# Fitting a minibinder to a Staphylococcus tail assembly chaperone

Let's begin with the surface that the binder covers. Our target is a tail assembly chaperone from Staphylococcus, possibly just one domain of it. The site runs from a methionine-rich loop, across helices that mix nonpolar side chains with amides and glutamates, to a stretch near the end of the chain.

The target sequence is: MEIKFNGKEYELSFGFKFMNDIDKKLGMEMNQLTMGQGISMLVPNLQEANPVAIGHTILAATSHHKKAPKTDEEISEVLDQVAEEQGYESFAEDVLKELGKRSMTQSLVPKEYRQAKKAAEKK

Our starting minibinder, 91 residues long, is: SLQEKYESLVRRTENFLMVSQELVDTFLMLSGMVLNQIDEAKRSGASKERIEELERMLEDVIRQFNERVELNRYPLNRLMKTAREIAEEAS

Backbone model:
Amino acid sequence: MEIKFNGKEYELSFGFKFMNDIDKKLGMEMNQLTMGQGISMLVPNLQEANPVAIGHTILAATSHHKKAPKTDEEISEVLDQVAEEQGYESFAEDVLKELGKRSMTQSLVPKEYRQAKKAAEKK
Amino acid sequence: SLQEKYESLVRRTENFLMVSQELVDTFLMLSGMVLNQIDEAKRSGASKERIEELERMLEDVIRQFNERVELNRYPLNRLMKTAREIAEEAS
């Protein structure tokens, strides 16, 4: 899945860097050791389509690109586009399904996102 | 259907509560660890600088917890709104 910024499309990455960035932002940490749980905090907020959580997701999922959106103003522009083109609820559900597809993150989301769409595809 | 909306609300509420419990458990563990280190440092005669460093760590753990509790207000409010909408539709 992708977002648009400055006339370019950026593919969202949900790998180790994404997880680490989310854990640092939303997880608890002590002595520079992340205790984890960032994805756990993110999930209920995505389920309820919190724009702040969607913004954190976009920032973390594009952080491997030097020209991706980084500032609050840039993320706000992308959030406006997401709201207009897809809607926050639909976008957040797509994020949850992407996390459910990936071996690294599938255990971090509720079971309904892990294989719900794959079951529909099999039929 | 109204039944599907209700079942979805229940699942989302259960997940929200599980995540909220995990946050509290992590806070209790981290704050407890730091409090024990402060107690040990005081008993062992550690420097004032070391004790102040540990106290700053405790303050940071509390600050982080409060920020995450504040983040939880959004999904809580949305779940409550959904519950009211379902109740209105059922009446």

Two binder helices lie across this surface. We compare each variant with the current lead, the best design up to that point. Every structure here is computed, and each change in binding reflects how a prediction rates the variant's interface, with nothing measured. I always label the target's residues as such, so all others belong to the binder.

## 1. Position 15

We start with p.Asn15Trp, and the variant ranks better. In the first helix, Asn15 hydrogen-bonds to the target's Gln47. Tryptophan gives up that bond and lies against the target's Leu108, Val109 and Pro110. Covering this nonpolar patch probably outweighs the lost bond, as well as a salt bridge lost between Arg78 and the target's Glu89. This becomes the current lead.

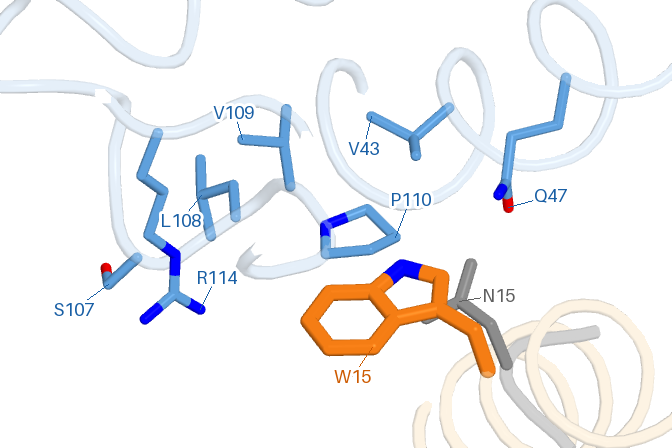
Here is p.Asn15Trp, with the old side chain gray, the new one orange, and target residues including Gln47, Leu108, Val109 and Pro110 blue. Dashes in these pictures mark polar contacts in a single prediction; the discussion ignores those that don't recur across predictions.

## 2. Positions 12 and 75

Next come p.Arg12Gln and p.Pro75Ile, and computed binding goes down sharply. In the current lead, Arg12 forms a salt bridge with the target's Glu48, while Pro75, in the second helix, nestles against the target's Pro44, Asn45 and Glu48. The variant cannot be placed reliably, so we have no new contacts to read. Lost charge or added bulk could be responsible, and we keep neither replacement.

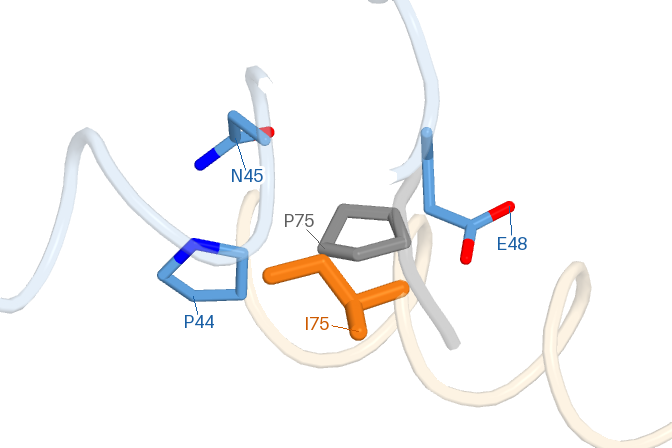
The replacement p.Pro75Ile appears beside the target's Pro44, Asn45 and Glu48.

## 3. Positions 30 and 74

With p.Leu30Met and p.Tyr74Trp, computed binding goes up. The binder's new Met30 keeps leucine's contacts with the target's Met28, Met30 and Met35, and adds Glu29 in the same loop. Trp74 covers the target's Glu48, Asn50 and Pro51 as tyrosine does, but also reaches the target's Ala49 and hydrogen-bonds to its Glu48 backbone. Either the flexible methionine or the larger ring could explain the gain. We carry both forward.

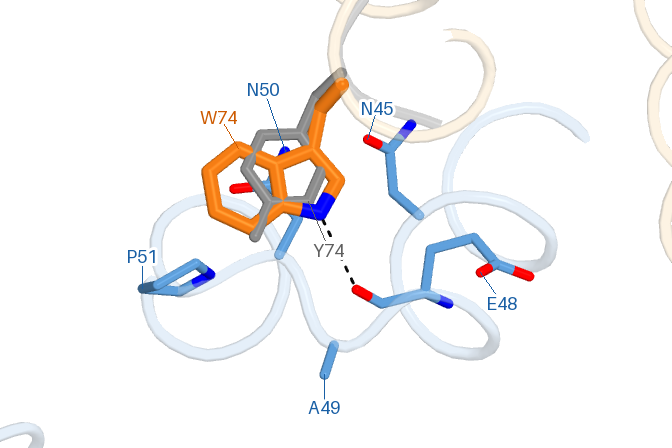
We see p.Tyr74Trp with the target's Glu48, Ala49, Asn50 and Pro51.

## 4. Position 75

Now take p.Pro75Ala alone: it ranks worse. Alanine still meets the target's Glu48 but no longer reaches its Pro44 or Asn45, and neighbouring Trp74 loses its hydrogen bond. My reading is that the proline ring both fills this spot and helps position the tryptophan. Proline stays.

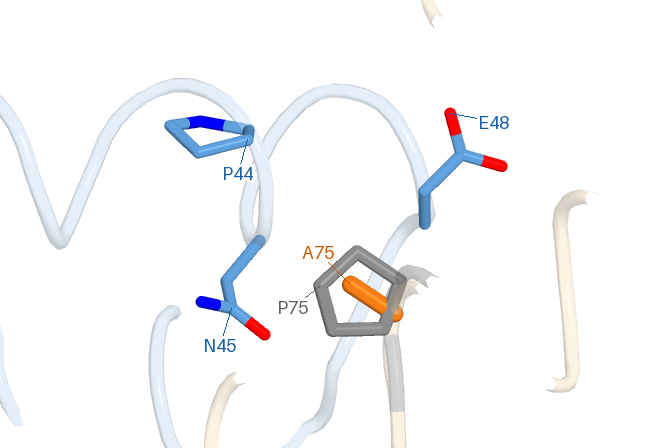
This view shows p.Pro75Ala and the target's Pro44, Asn45 and Glu48.

## 5. Position 68

The replacement p.Arg68Lys leaves computed binding about level. From the second helix, Arg68 hydrogen-bonds to the target's backbone at Lys25, Leu26 and Gly27. Lysine retains only the bond to the target's Gly27, while still resting against its Leu26. Arginine's fuller network apparently adds little, and the current lead stands.

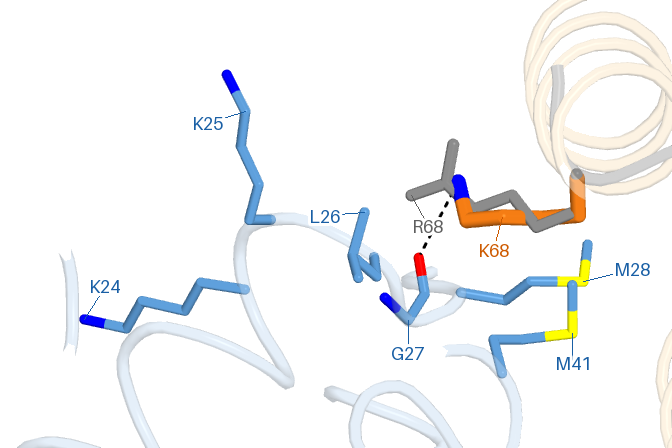
The target's Lys25, Leu26, Gly27 and Met41 are drawn around p.Arg68Lys.

## 6. Position 11

The variant carrying p.Arg11Lys ranks about the same. Arg11, in the first helix, makes a salt bridge with the target's Glu112, whereas lysine finds no lasting partner. Charge pairs exposed to water often contribute little, which may be the case here. We stay with arginine.

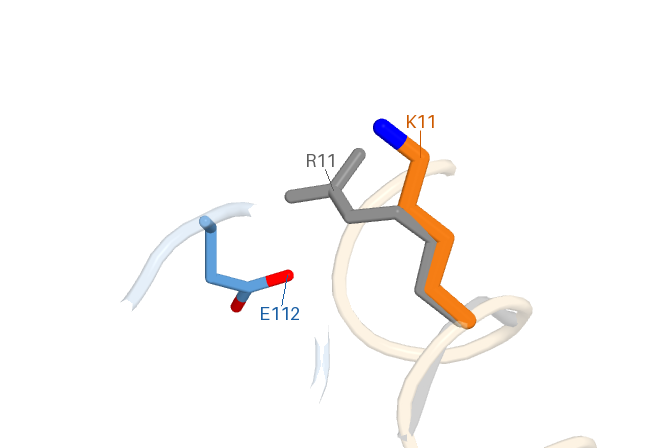
Here p.Arg11Lys is shown with the target's Glu112.

## 7. Position 79

With p.Leu79Tyr, the ranking is essentially unchanged. From this position in the second helix, both side chains lean on the target's Glu48. The aromatic ring finds no additional partner, which may be why its size brings no benefit. We keep leucine.

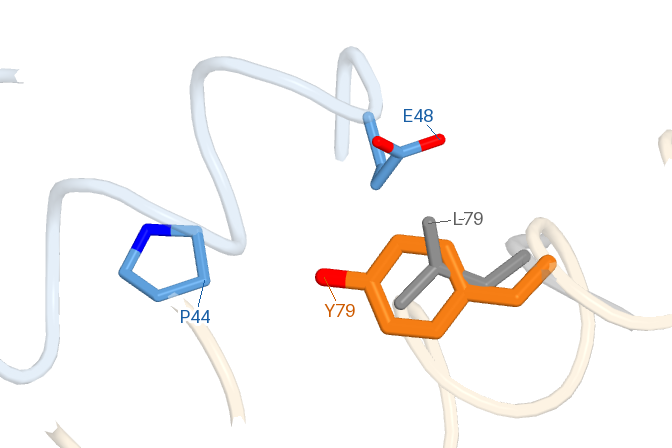
The target's Pro44 and Glu48 accompany p.Leu79Tyr.

## 8. Positions 30 and 79

Pair p.Met30Phe with p.Leu79Tyr, and computed binding holds roughly steady. Phenylalanine preserves methionine's loop contacts and adds the target's Leu33, while Tyr79 again meets only the target's Glu48. The loop seems to accept different nonpolar shapes, but notice that an extra contact need not improve the ranking. The current lead is unchanged.

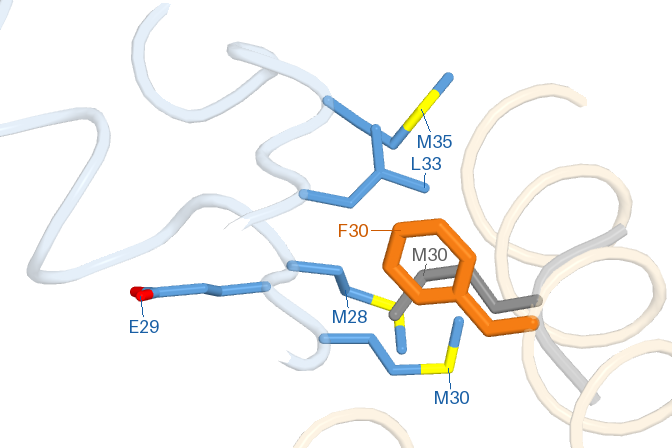
We see p.Met30Phe among the target's Met28, Glu29, Met30, Leu33 and Met35.

## 9. Position 79

The replacement p.Leu79Pro ranks far worse. Leucine rests against the target's Glu48, but with proline the prediction settles on no trustworthy arrangement of the complex. Since tyrosine is tolerated here, I suspect the backbone. Proline lacks the amide hydrogen that helical bonding uses, and placing it one turn from Pro75 may distort the helix. We discard it.

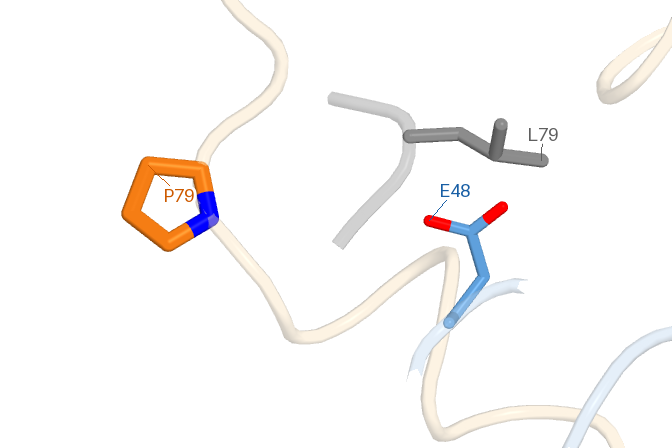
The p.Leu79Pro variant is overlaid on the earlier design's pose, beside the target's Glu48.

## 10. Positions 68, 71 and 75

Together, p.Arg68Lys, p.Leu71Phe and p.Pro75Ala rank about level with the current lead. Lys68 loses arginine's hydrogen bonds, and Ala75 loses the target's Pro44. Phe71, however, keeps leucine's contacts with the target's Leu26, Met41 and Asn45, and extends to its Val52, Ala53 and His56. Because Ala75 alone ranks worse and Lys68 alone is neutral, phenylalanine may be compensating, although we never see it in isolation. This combination is not adopted.

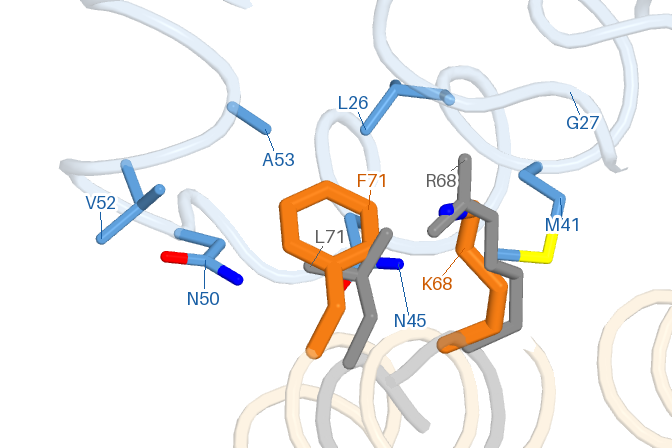
Both p.Leu71Phe and p.Arg68Lys appear with the target's Leu26, Gly27, Met41, Asn45, Val52 and Ala53.

## 11. Positions 29 and 75

When we combine p.Met29Gln and p.Pro75Ala, computed binding goes down. Met29 lies against the target's Met35, which glutamine only grazes. Ala75 lets go of the target's Pro44 and Asn45, and Trp74 loses its hydrogen bond, just as in variant 4. Alanine could account for the decline, so glutamine's share is unclear. Neither is kept.

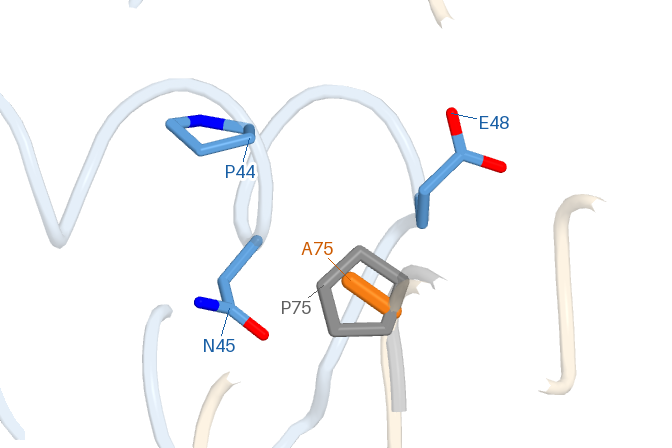
The target's Pro44, Asn45 and Glu48 frame p.Pro75Ala.

## 12. Positions 16 and 30

The pair p.Phe16Lys and p.Met30Arg ranks far worse. Phe16 sits against the target's Pro44. Lysine keeps that contact and even adds a hydrogen bond to the target's Gln47 and a salt bridge to its Glu48. Arg30 bonds to the target's Glu29 backbone but abandons its Met28 and Met35. The new polar bonds probably cannot repay the cost of putting charges on nonpolar surface. We cannot divide the blame, and both are dropped.

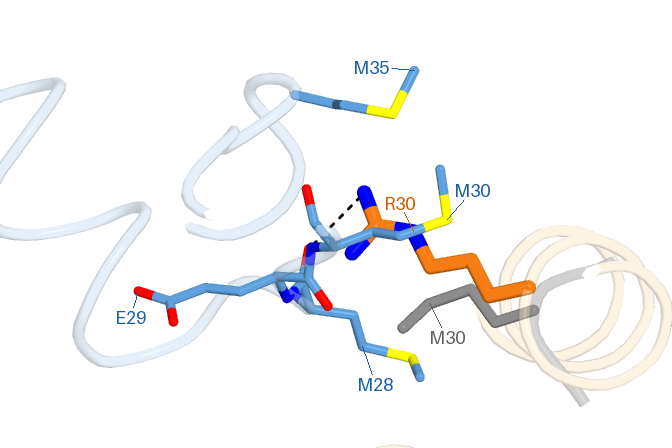
This close-up shows p.Met30Arg with the target's Met28, Glu29, Met30 and Met35.

## 13. Positions 19, 71 and 74

With p.Val19Lys, p.Leu71Thr and p.Trp74Ala, computed binding goes down steeply. Val19 fits against the target's Ser40, Met41 and Pro44, while lysine merely skims the first two. Thr71 trades leucine's contacts for a faint touch on the target's Asn45, and Ala74 keeps none of tryptophan's. Stripping so much nonpolar contact from both helices is the likely cause, though no single replacement is isolated. We return to the current lead.

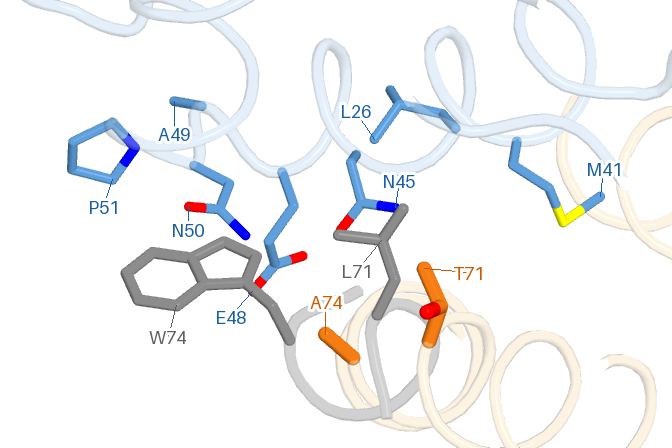
Here are p.Trp74Ala and p.Leu71Thr, with the target's Leu26, Met41, Asn45 and Glu48 through Pro51.

## 14. Positions 57, 72 and 78

A variant bearing p.Met57Asn, p.Asn72Tyr and p.Arg78Val, all in the second helix, ranks worse. Met57 contacts the target's Met30 and Asn31, whereas asparagine just brushes the latter. Tyr72 firms up a marginal contact with the target's Met41, and Val78 still meets its Glu48. Reduced loop coverage or the loss of a positive charge near glutamate might matter, but the contacts do not settle it. We set all three aside.

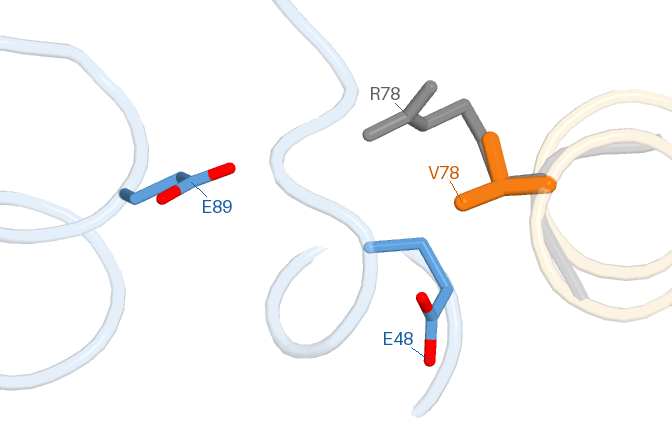
The replacement p.Arg78Val is drawn with the target's Glu48 and Glu89.

## 15. Positions 27, 33 and 64

Introducing p.Phe27Glu, p.Met33Phe and p.Gln64Leu makes little difference to the ranking. Position 27 hardly reaches the target's Met28 with either side chain. Phe33 loses methionine's contact with the target's Met30. Leu64 stays against the target's Met28 and Glu29, without glutamine's hydrogen bond to the backbone. These interactions look dispensable, unless opposing effects cancel. The current lead stands.

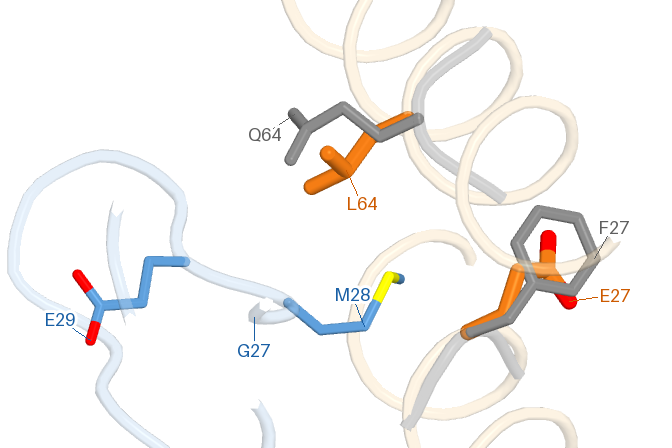
We see p.Gln64Leu and p.Phe27Glu near the target's Gly27, Met28 and Glu29.

## 16. Positions 66, 68 and 71

Now consider p.Asn66Gln, p.Arg68Leu and p.Leu71Phe: computed binding goes up. Position 66 has no persistent target contact before or after. Leu68 forfeits arginine's hydrogen bonds but remains against the target's Leu26 and Met41, suitable neighbours for a nonpolar side chain. Phe71 leaves the target's Met41 and reaches its Val52, Ala53 and His56, while Asn72 gains a hydrogen bond to the target's Asn45. The resemblance to variant 10 suggests that the ring helps, but the gain belongs to the combination. All three enter the current lead.

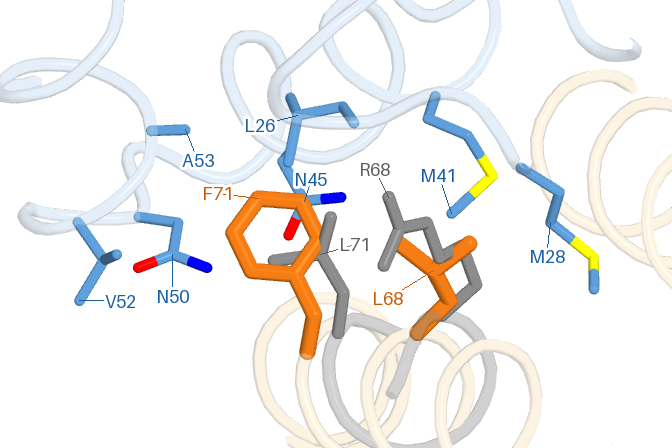
The target's Leu26, Met41, Asn45, Val52 and Ala53 surround p.Leu71Phe and p.Arg68Leu.

## 17. Position 23

The replacement p.Leu23Lys ranks worse. Leu23, in the first helix, touches the target's Met28 and Met41. Lysine keeps the latter and hydrogen-bonds to the target's Ser40 and its Gln37 backbone. Meanwhile Trp15, Val19 and Leu68 lose the target's Val43, Pro44 and Leu26, respectively. Polar bonds again seem a poor exchange for nonpolar fit, and leucine stays.

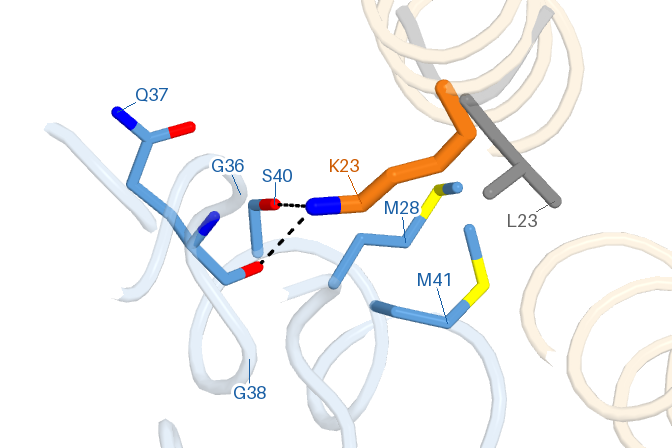
This view shows p.Leu23Lys with the target's Met28, Gln37, Ser40 and Met41.

## What the predictions favor

The best design overall is variant 16, which ranks far better than the start and has a confidently predicted interface. It carries p.Asn15Trp, p.Leu30Met, p.Asn66Gln, p.Arg68Leu, p.Leu71Phe and p.Tyr74Trp.

Its sequence is: SLQEKYESLVRRTEWFLMVSQELVDTFLMMSGMVLNQIDEAKRSGASKERIEELERMLEDVIRQFQELVEFNRWPLNRLMKTAREIAEEAS

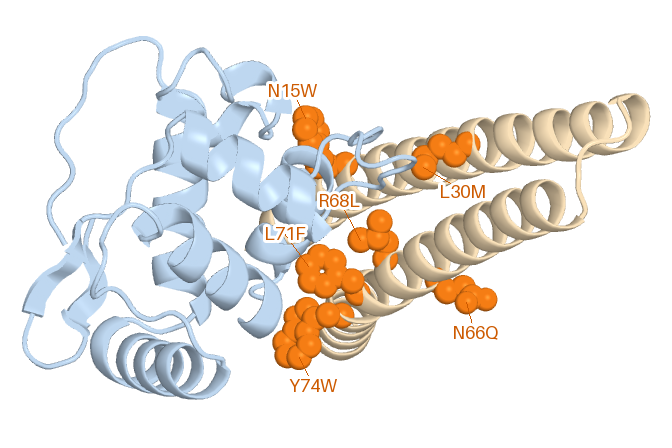
The whole final complex shows the target in pale blue and the binder in pale orange, with side chains that differ from the start as orange spheres.

So what does this target want? The predictions favor broad nonpolar coverage from both helices. On the first, that means tryptophan at 15 for the target's Leu108 to Pro110, the only gain traced to a single replacement. It also means nonpolar side chains at 16, 19 and 23 around the target's Met41 and Pro44, and methionine or perhaps phenylalanine at 30 for the methionine-rich loop.

On the second helix, they favor leucine at 68 together with phenylalanine at 71, which reaches the target's Val52, Ala53 and His56. They also favor tryptophan at 74, bonded to the target's Glu48 backbone, and compact proline at 75. The salt bridge at 11 and the hydrogen bonds at 64 and 68 appear negotiable.

The predictions argue against proline at 79, replacing Pro75, and shrinking the side chains at 71 and 74. They also disfavor positive charges at 16, 19, 23 and 30, although only 23 is tested alone. On the nonpolar parts of this surface, they favor keeping a close hydrophobic fit, even when a charged side chain offers a new hydrogen bond or salt bridge.